# Fitting a nanobody to a BrnT family toxin

The site on this BrnT family toxin, from an unclassified Massilia, posed a problem of mixed chemistry. Aromatic and aliphatic side chains lay among acidic groups and exposed backbone, across helices, strands and loops. A binder had to cover the nonpolar surface without stranding polar groups that would otherwise face water.

Target sequence: MLLWDENKRRQNLLSHGVDFALLEQSFGLPMQTEEDKTYAYGEQRLRSICWYYDRAVVVVWTPAGDDARIISSWKANHCETRKYLEEFSFPRSG

Starting nanobody: QVQLVESGGGLVQPGRSLRLSCAASGYSISGFNAAWYRQAPGKQRELVASIIGDGVAKYADSVKGRFTISRDNGKNTVYLQMNSLKPEDTAVYYCNVGFGKYWGQGTQVTVSS

Predicted starting complex, target first:
């Protein structure tokens, strides 16, 4: 399941227009994932390009047992979006 | 839409091995999160193993060192190699793709003398 700090969710929604509570659908679609090496201390962070309704978003998150703890998310830029779309074919919405 | 078909289950003696396969059709599962769950009679479904994209595999403590999850994107298939099987591994095993989005119908694994 997805986990998050509620204060971070609210701030992320205000600052970036992405609601952590709506990212579960994105985790059910293809993701481009790499280790986020910008952290210096603490737990491993992953950086994923995901599909969020009609656009690509970046999600920074960490594995937490069987769950995913969301740290931040924002709209992907043009280059990131193009790269995502070039790599993946989407399932038709049912 | 993605369809998942598990195979490779059966009746085996303790200490033997099985390899489960989860073949996806209808769409490529490249990039999708994948997992194996199991459910024994009278118990809740439990996560056995998961793999994130091409990356980190995770395992329930009860199967670490005995089970291995893997994926072959060229064959559009997810695998569970189960070694050193024990009677407590008896369950219906389910393949899951897309973080709970797509489920197979399950394959029975029975470990008994």
């Amino acid at each position: 399941m997805l986990l998050w700090d509620e204060n971070k969710r609210r701030q992320n929604l205000l600052s970036h227009g992405v609601d952590f509570a709506l990212l579960e659908q994105s985790f059910g679609l293809p993701m481009q994932t790499e280790e986020d090496k910008t952290y210096a201390y603490g737990e491993q962070r992953l950086r994923s390009i995901c599909w969020y309704y009609d656009r690509a978003v970046v999600v920074v998150w960490t594995p937490a047992g069987d769950d995913a703890r969301i740290i931040s998310s924002w709209k992907a830029n043009h280059c990131e979006t193009r790269k995502y779309l070039e790599e993946f074919s989407f399932p038709r919405s049912g | 839409q993605v369809q998942l078909v598990e195979s490779g289950g059966g009746l085996v003696q303790p200490g033997r091995s099985l390899r489960l396969s989860c073949a996806a059709s209808g769409y490529s599962i490249s990039g999708f999160n994948a997992a194996w769950y199991r459910q024994a009679p009278g118990k809740q479904r439990e996560l056995v193993a998961s793999i994130i994209g091409d990356g980190v595999a995770k395992y329930a403590d009860s199967v670490k060192g005995r089970f291995t999850i893997s994926r072959d994107n060229g064959k559009n298939t997810v695998y569970l190699q189960m070694n050193s099987l024990k009677p407590e591994d008896t369950a219906v095993y389910y393949c899951n793709v897309g973080f709970g989005k797509y489920w197979g119908q399950g394959t029975q694994v029975t470990v008994s003398s």

Residues are numbered sequentially along each chain, not by an antibody scheme. All structures, and all gains, losses and neutral effects, were computational estimates rather than measurements. Every mutation was made in the nanobody, on the best design so far, called the parent sequence.

## 1. Y27W and G31E

In CDR1, Tyr27 rested against the target's Pro91, and Gly31 made a backbone-to-backbone hydrogen bond with its Met31. The variant's predicted affinity fell sharply, and it was discarded. No reliable binding pose emerged. A side chain at position 31 may have crowded the close backbone pairing, although the larger ring at 27 could also have contributed.

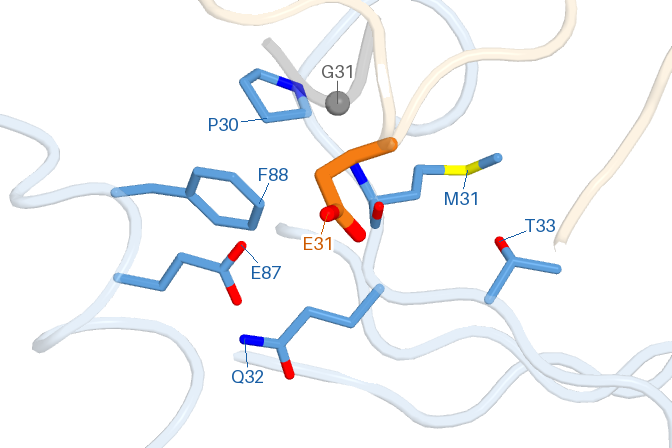
G31E near target Pro30, Met31 and Thr33, with the old side chain gray, the new one orange and target residues blue. Each close-up shows one of several predicted models, with close polar atoms joined by dashes; only those that persist from model to model count as bonds in the text.

## 2. S30I and F32Y

Ser30 only grazed the target's Pro30 and Phe88, while Phe32 lay across its Gly28, Leu29 and Pro30. The predicted interface was far better than the parent's, and this design became the parent sequence. The pose shifted, with Ile30 packing against Phe88 and Tyr32 keeping the old ring's partners. Added nonpolar contact plausibly helped, but neither mutation could be credited alone.

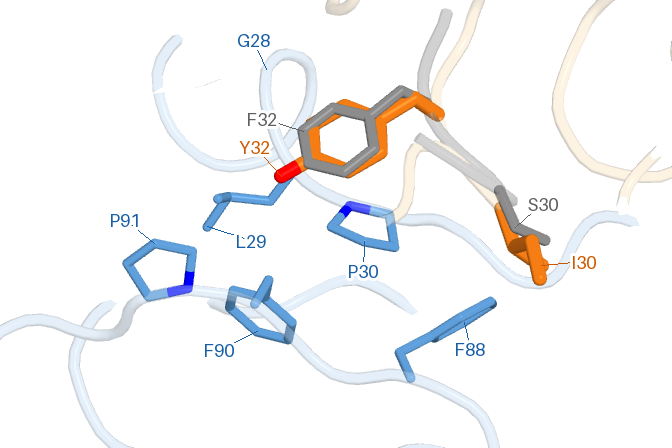
F32Y and S30I with target Gly28, Leu29, Pro30 and Phe88.

## 3. F99Y

Phe99, in CDR3, nestled among the target's Met1, Leu2, Phe27, Asp67 and Ala68. Modelling suggested poorer binding, so phenylalanine stayed. Tyr99 hydrogen-bonded to the Met1 backbone but lost contact with Asp67 and Ala68. The new bond apparently did not repay the lost packing and the cost of taking a hydroxyl out of water.

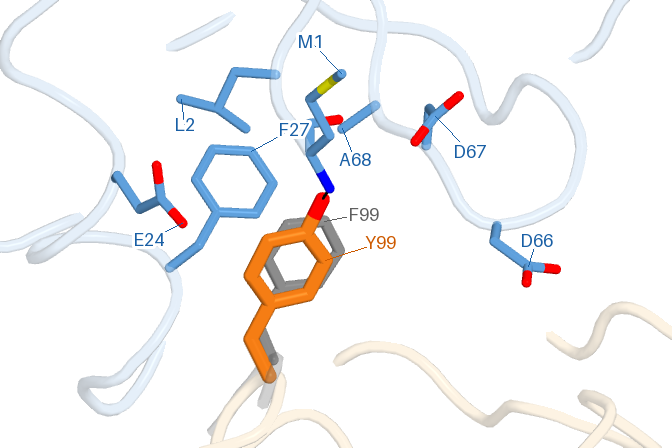
F99Y with target Met1, Leu2, Phe27, Asp67 and Ala68.

## 4. I30F and Y32W

Ile30 touched the target's Phe88, and Tyr32 covered its Gly28 to Pro30. Predicted affinity decreased, and the parent was kept. Phe30 reached Glu87 as well as Phe88, and the binder's Tyr37 met target Asp66, but Trp32 lost Leu29. The bulkier rings may have fitted this stretch less closely.

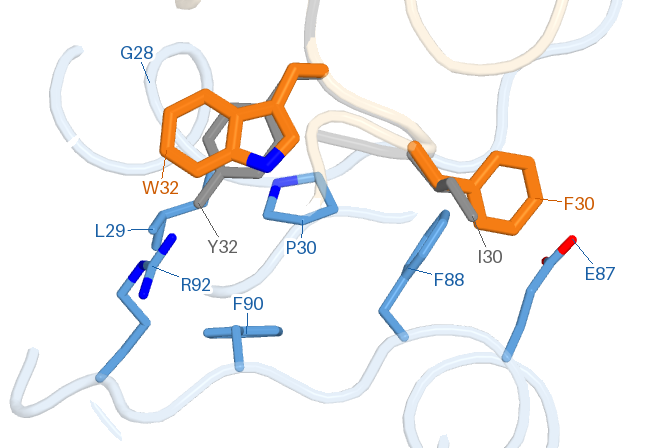
Y32W and I30F with target Gly28, Leu29, Pro30, Glu87 and Phe88.

## 5. I52T

Ile52, in CDR2, sat against the strand residues Thr33 and Trp61 of the target. The modelled interface was much worse than the parent's, and the mutation was dropped. The variant found no dependable pose. Threonine is branched like isoleucine but smaller and polar, so hydrophobic cover of Trp61 was probably important.

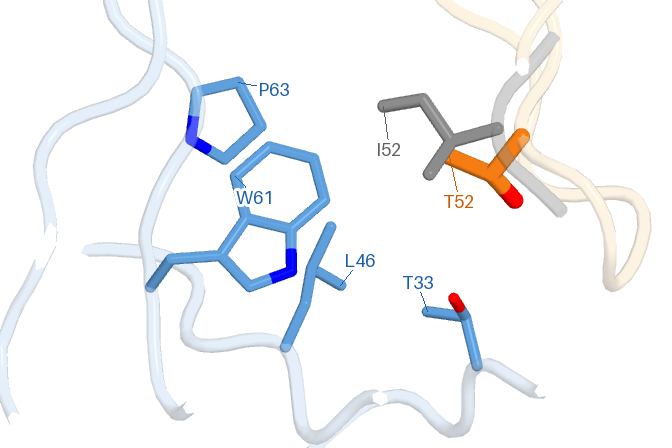
I52T, laid onto the parent's pose, with target Thr33, Leu46, Trp61 and Pro63.

## 6. G100K

Gly100, in CDR3, had no steady contact with the target. The calculations suggested better binding, and the variant became the parent sequence. Lys100 lay along target Asp66 and formed salt bridges with both Asp66 and Asp67, while the binder's Tyr37 also gained contact with Asp66. A flexible cation evidently suited these neighbouring carboxylates.

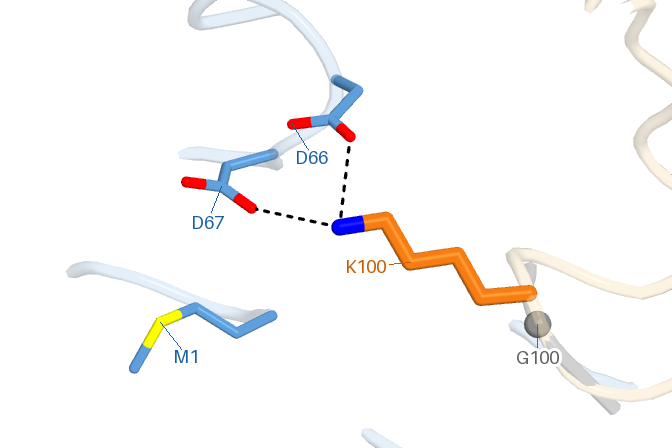
G100K with target Met1, Asp66 and Asp67.

## 7. G31R and G98R

Gly31 paired with the backbone of target Met31, and Gly98 in CDR3 brushed the target's Phe27 and Gly28. Predicted affinity dropped steeply, and both glycines were retained. No trustworthy pose was obtained. Either position may have lacked room for a long side chain.

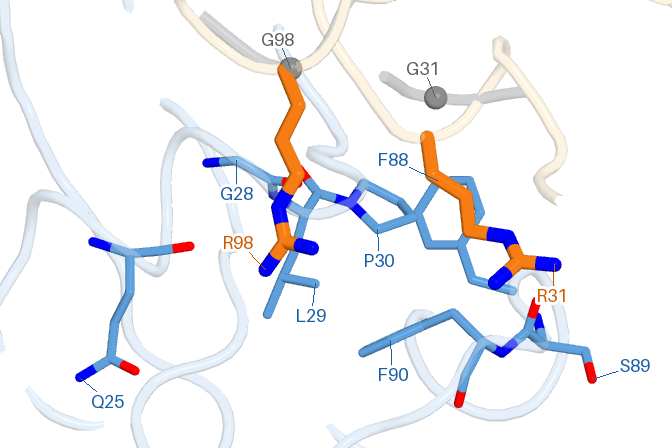
G31R and G98R, laid onto the parent's pose, with target Gln25, Gly28, Leu29, Pro30 and Phe88.

## 8. F99Y and K100Q

Phe99 was seated by the target's N-terminus and Phe27, and Lys100 bridged its two aspartates. The interface was predicted to be far worse, leaving the parent in place. Tyr99 hydrogen-bonded to the backbones of Met1 and Ala68, but Gln100 only skimmed Met1 and Asp66. Since F99Y alone had cost less, losing the salt bridges probably deepened the decline.

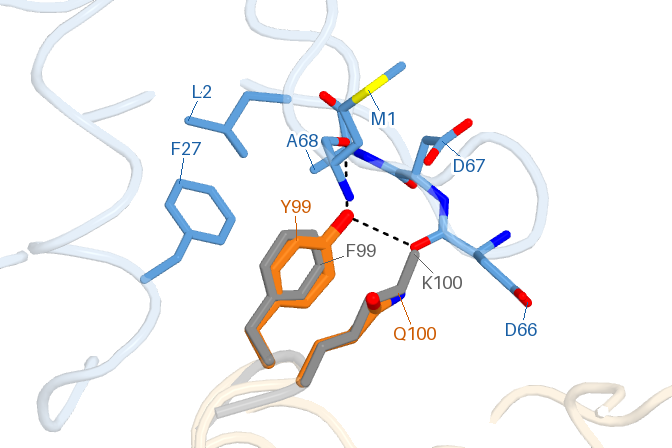
F99Y and K100Q with target Met1, Phe27, Asp66, Asp67 and Ala68.

## 9. I30D and G98F

In this parent, Ile30 made only light contact with the target's Pro30 and Phe88, as did Gly98 with its Phe27 and Gly28. Modelling indicated much poorer binding, and the pair was rejected. Without a credible pose, the cause remained uncertain, but this was the second such loss involving Gly98, which hinted at crowding there.

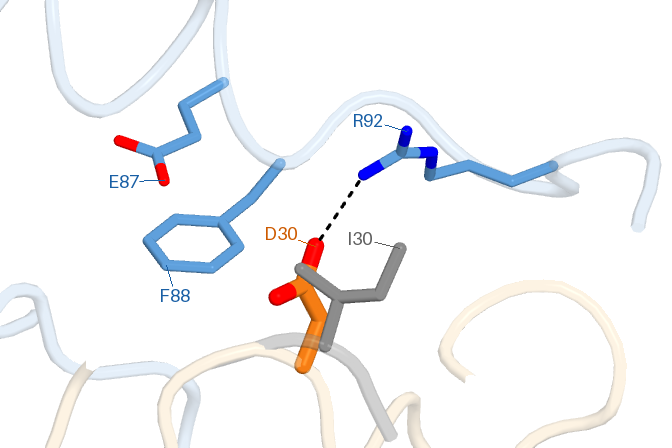
I30D with target Glu87, Phe88 and Arg92.

## 10. Y27V and I30R

Tyr27 now scarcely reached target Pro91, and Ile30 lightly touched target Pro30 and Phe88. Predicted affinity increased, making this the parent sequence. Val27 had no steady partner, whereas Arg30 packed against Phe88. Elsewhere, the binder's Lys101 touched target Gly28 and hydrogen-bonded to its backbone, and the binder's Asp54 no longer lay near the like charge of target Glu87. Arginine can lie favorably along an aromatic ring, but the gain may have come from several of these adjustments.

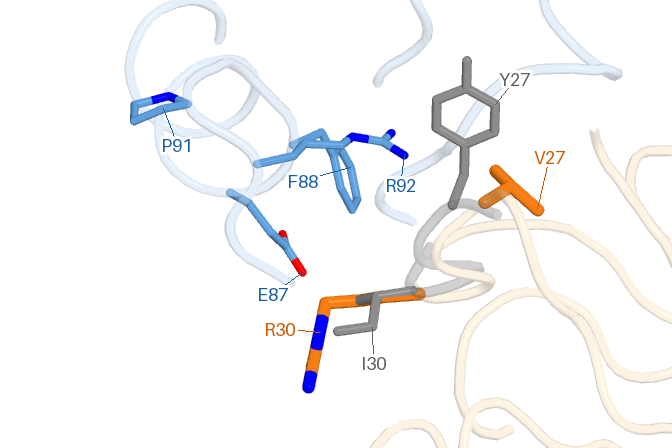
I30R and Y27V with target Glu87, Phe88, Pro91 and Arg92.

## 11. Y32F and N33P

Tyr32 spanned the target's Gly28 to Pro30, and Asn33 grazed its Phe27 and Met31. The computed interface was much worse than that of the parent, which was kept. Phe32 lost Gly28, and Pro33 only brushed Met31. Farther away, the binder's Phe99 exchanged target Met1 and Leu2 for Trp61, and its Leu47 left target Asp66. Phenylalanine had occupied position 32 at the start, so proline's backbone constraint may have driven this rearrangement.

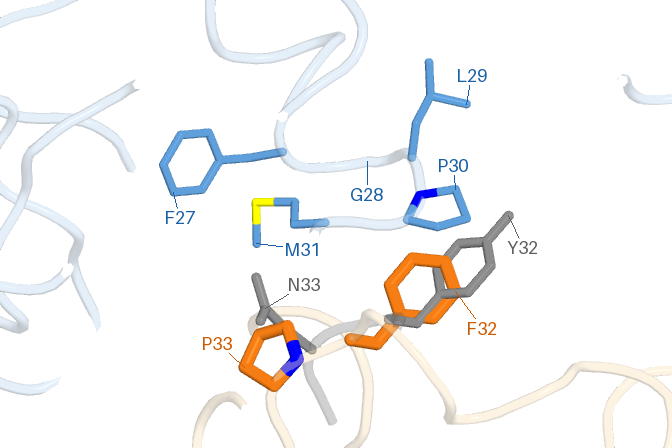
Y32F and N33P with target residues Phe27 to Met31.

## 12. R30Y and G98N

Arg30 leaned on the target's Phe88, and Gly98 lay just within reach of its Phe27 and Gly28. The calculations pointed to far poorer binding, and neither mutation was kept. Again no pose was reliable. Charged, aromatic and polar replacements for Gly98 had now shared this result, suggesting a need for glycine's size or flexibility, though each had come with a second mutation.

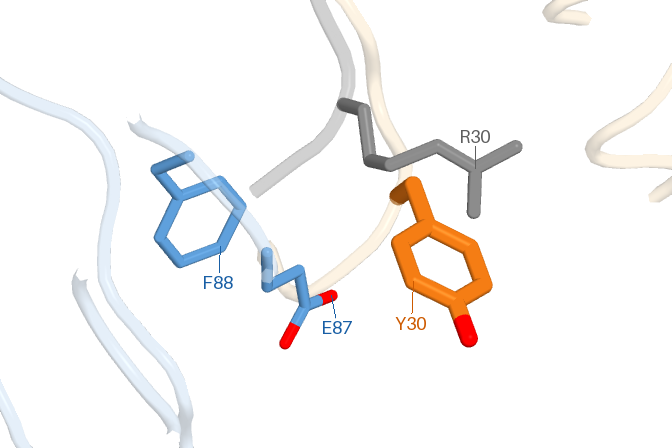
R30Y with target Glu87 and Phe88.

## 13. R30D and K58L

Arg30 contacted target Phe88, while Lys58 in CDR2 hydrogen-bonded to target Gln44. Predicted affinity was roughly maintained, and the parent stayed. Asp30 still touched Phe88 despite nearing the like charge of Glu87, and Leu58 met Pro63. The binder's Asn33 gained a hydrogen bond to the target's Phe27 backbone as Lys101 lost its own to Gly28. Gains and losses may have cancelled, and the tolerance of aspartate here cast further suspicion on G98F in design 9.

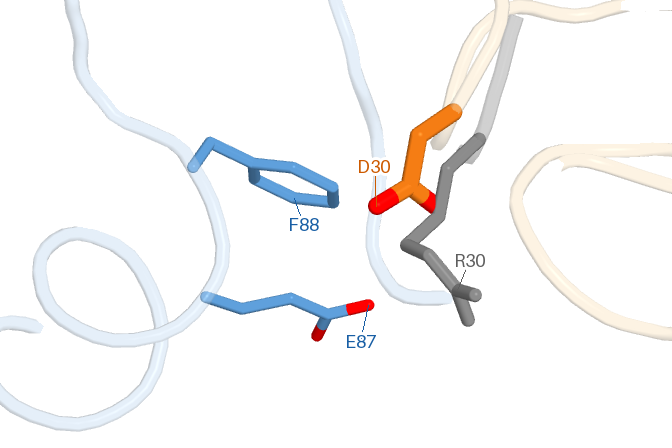
R30D with target Glu87 and Phe88.

## 14. S28W and K100Y

Ser28 in CDR1 had no steady partner, whereas Lys100 engaged the target's Asp66 and Asp67. The predicted interface was far worse, and the design was set aside. Trp28 merely grazed target Phe90, and Tyr100 turned to Met1, packing against it and hydrogen-bonding to its backbone. The binder's Asn33 gained its backbone bond to target Phe27, but Phe99 lost Asp67 and Lys101 lost its bond to Gly28. As with glutamine, a neutral residue at 100 probably could not replace the salt bridges.

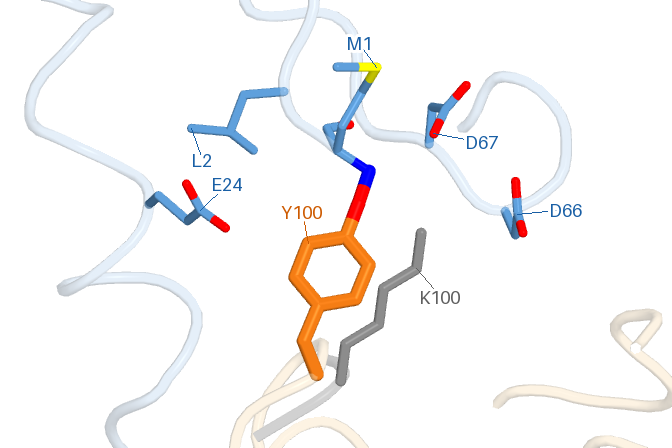
K100Y with target Met1, Leu2, Asp66 and Asp67.

## 15. V56I and F99I

Val56 in CDR2 touched the target's Leu46, and Phe99 occupied its usual site by Met1, Leu2 and Phe27. Modelling suggested much weaker binding, so the parent was retained. Ile56 extended to target Glu34 and Glu35, but Ile99 held only Phe27, and the binder's Arg30 left Phe88. The likeliest explanation was that isoleucine could not fill the space of the flat ring at 99.

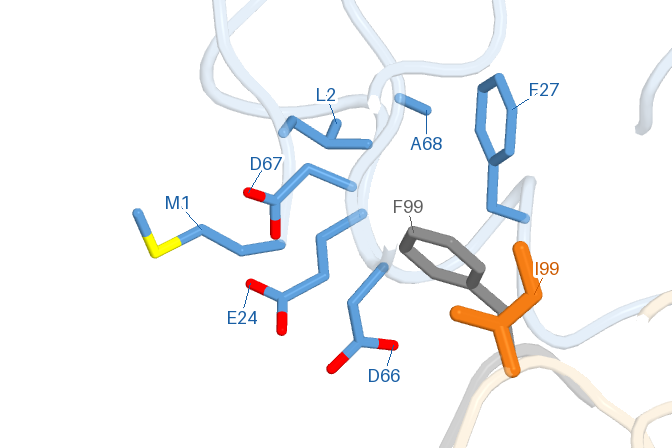
F99I with target Met1, Leu2, Phe27, Asp67 and Ala68.

## 16. A57P

Ala57 in CDR2 made no lasting target contact. Predicted affinity was essentially unchanged, and alanine was kept. Pro57 also stayed clear of the target, which probably explained the tolerance. The binder's Asp54 returned near target Glu87 and Lys101 lost its bond to Gly28, without evident cost.

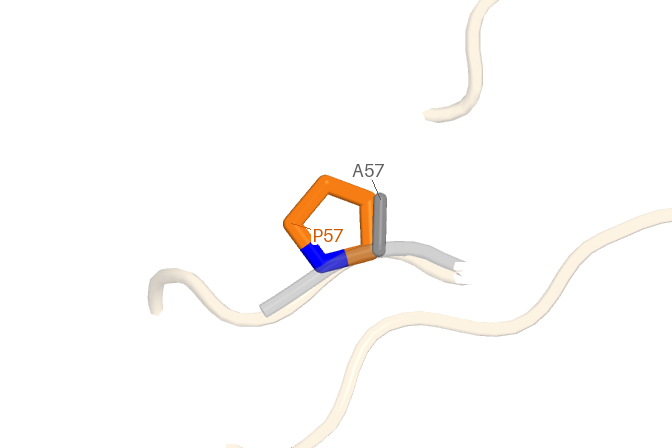
A57P, with no target residue close enough to be drawn.

## 17. V27E

Val27 had no steady partner on the target. The modelled interface was about equal to the parent's, and valine remained. Glu27 likewise made no lasting contact, so the position seemed to matter little in this pose. The bond from binder Lys101 to target Gly28 again proved dispensable.

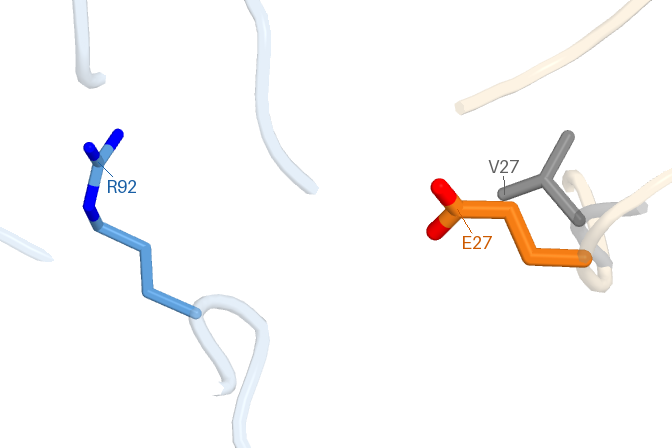
V27E with target Arg92.

## What the target favored

Design 10 was the best overall. It differed from the start by Y27V, S30R, F32Y and G100K, and had a confidently modelled interface with far better predicted binding.

Final nanobody: QVQLVESGGGLVQPGRSLRLSCAASGVSIRGYNAAWYRQAPGKQRELVASIIGDGVAKYADSVKGRFTISRDNGKNTVYLQMNSLKPEDTAVYYCNVGFKKYWGQGTQVTVSS

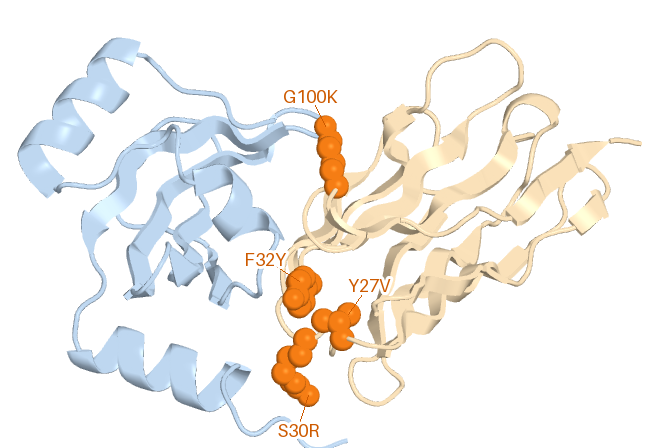
The final complex, with the target pale blue, the binder pale orange and side chains that differ from the start as orange spheres.

The predictions favored two hydrophobic anchors on the binder: phenylalanine at 99, against the target's Met1, Leu2 and Phe27, and isoleucine at 52, against its Thr33, Leu46 and Trp61. Beside the first, they favored lysine at 100 to pair with target Asp66 and Asp67. In CDR1, the best models placed tyrosine at 32 over the target's Gly28 to Pro30 and kept Gly31 paired with the Met31 backbone. Position 30 met target Phe88 with side chains of quite different chemistry, while positions 27 and 57 appeared permissive.

The predictions argued against a hydroxyl or an aliphatic replacement at 99, a small polar residue at 52, and loss of the charge at 100. On the less direct evidence of paired mutations, they also discouraged side chains at 31 or 98, proline at 33, and large rings at 30 and 32 together. Extra backbone hydrogen bonds did not make up for lost packing or lost salt bridges.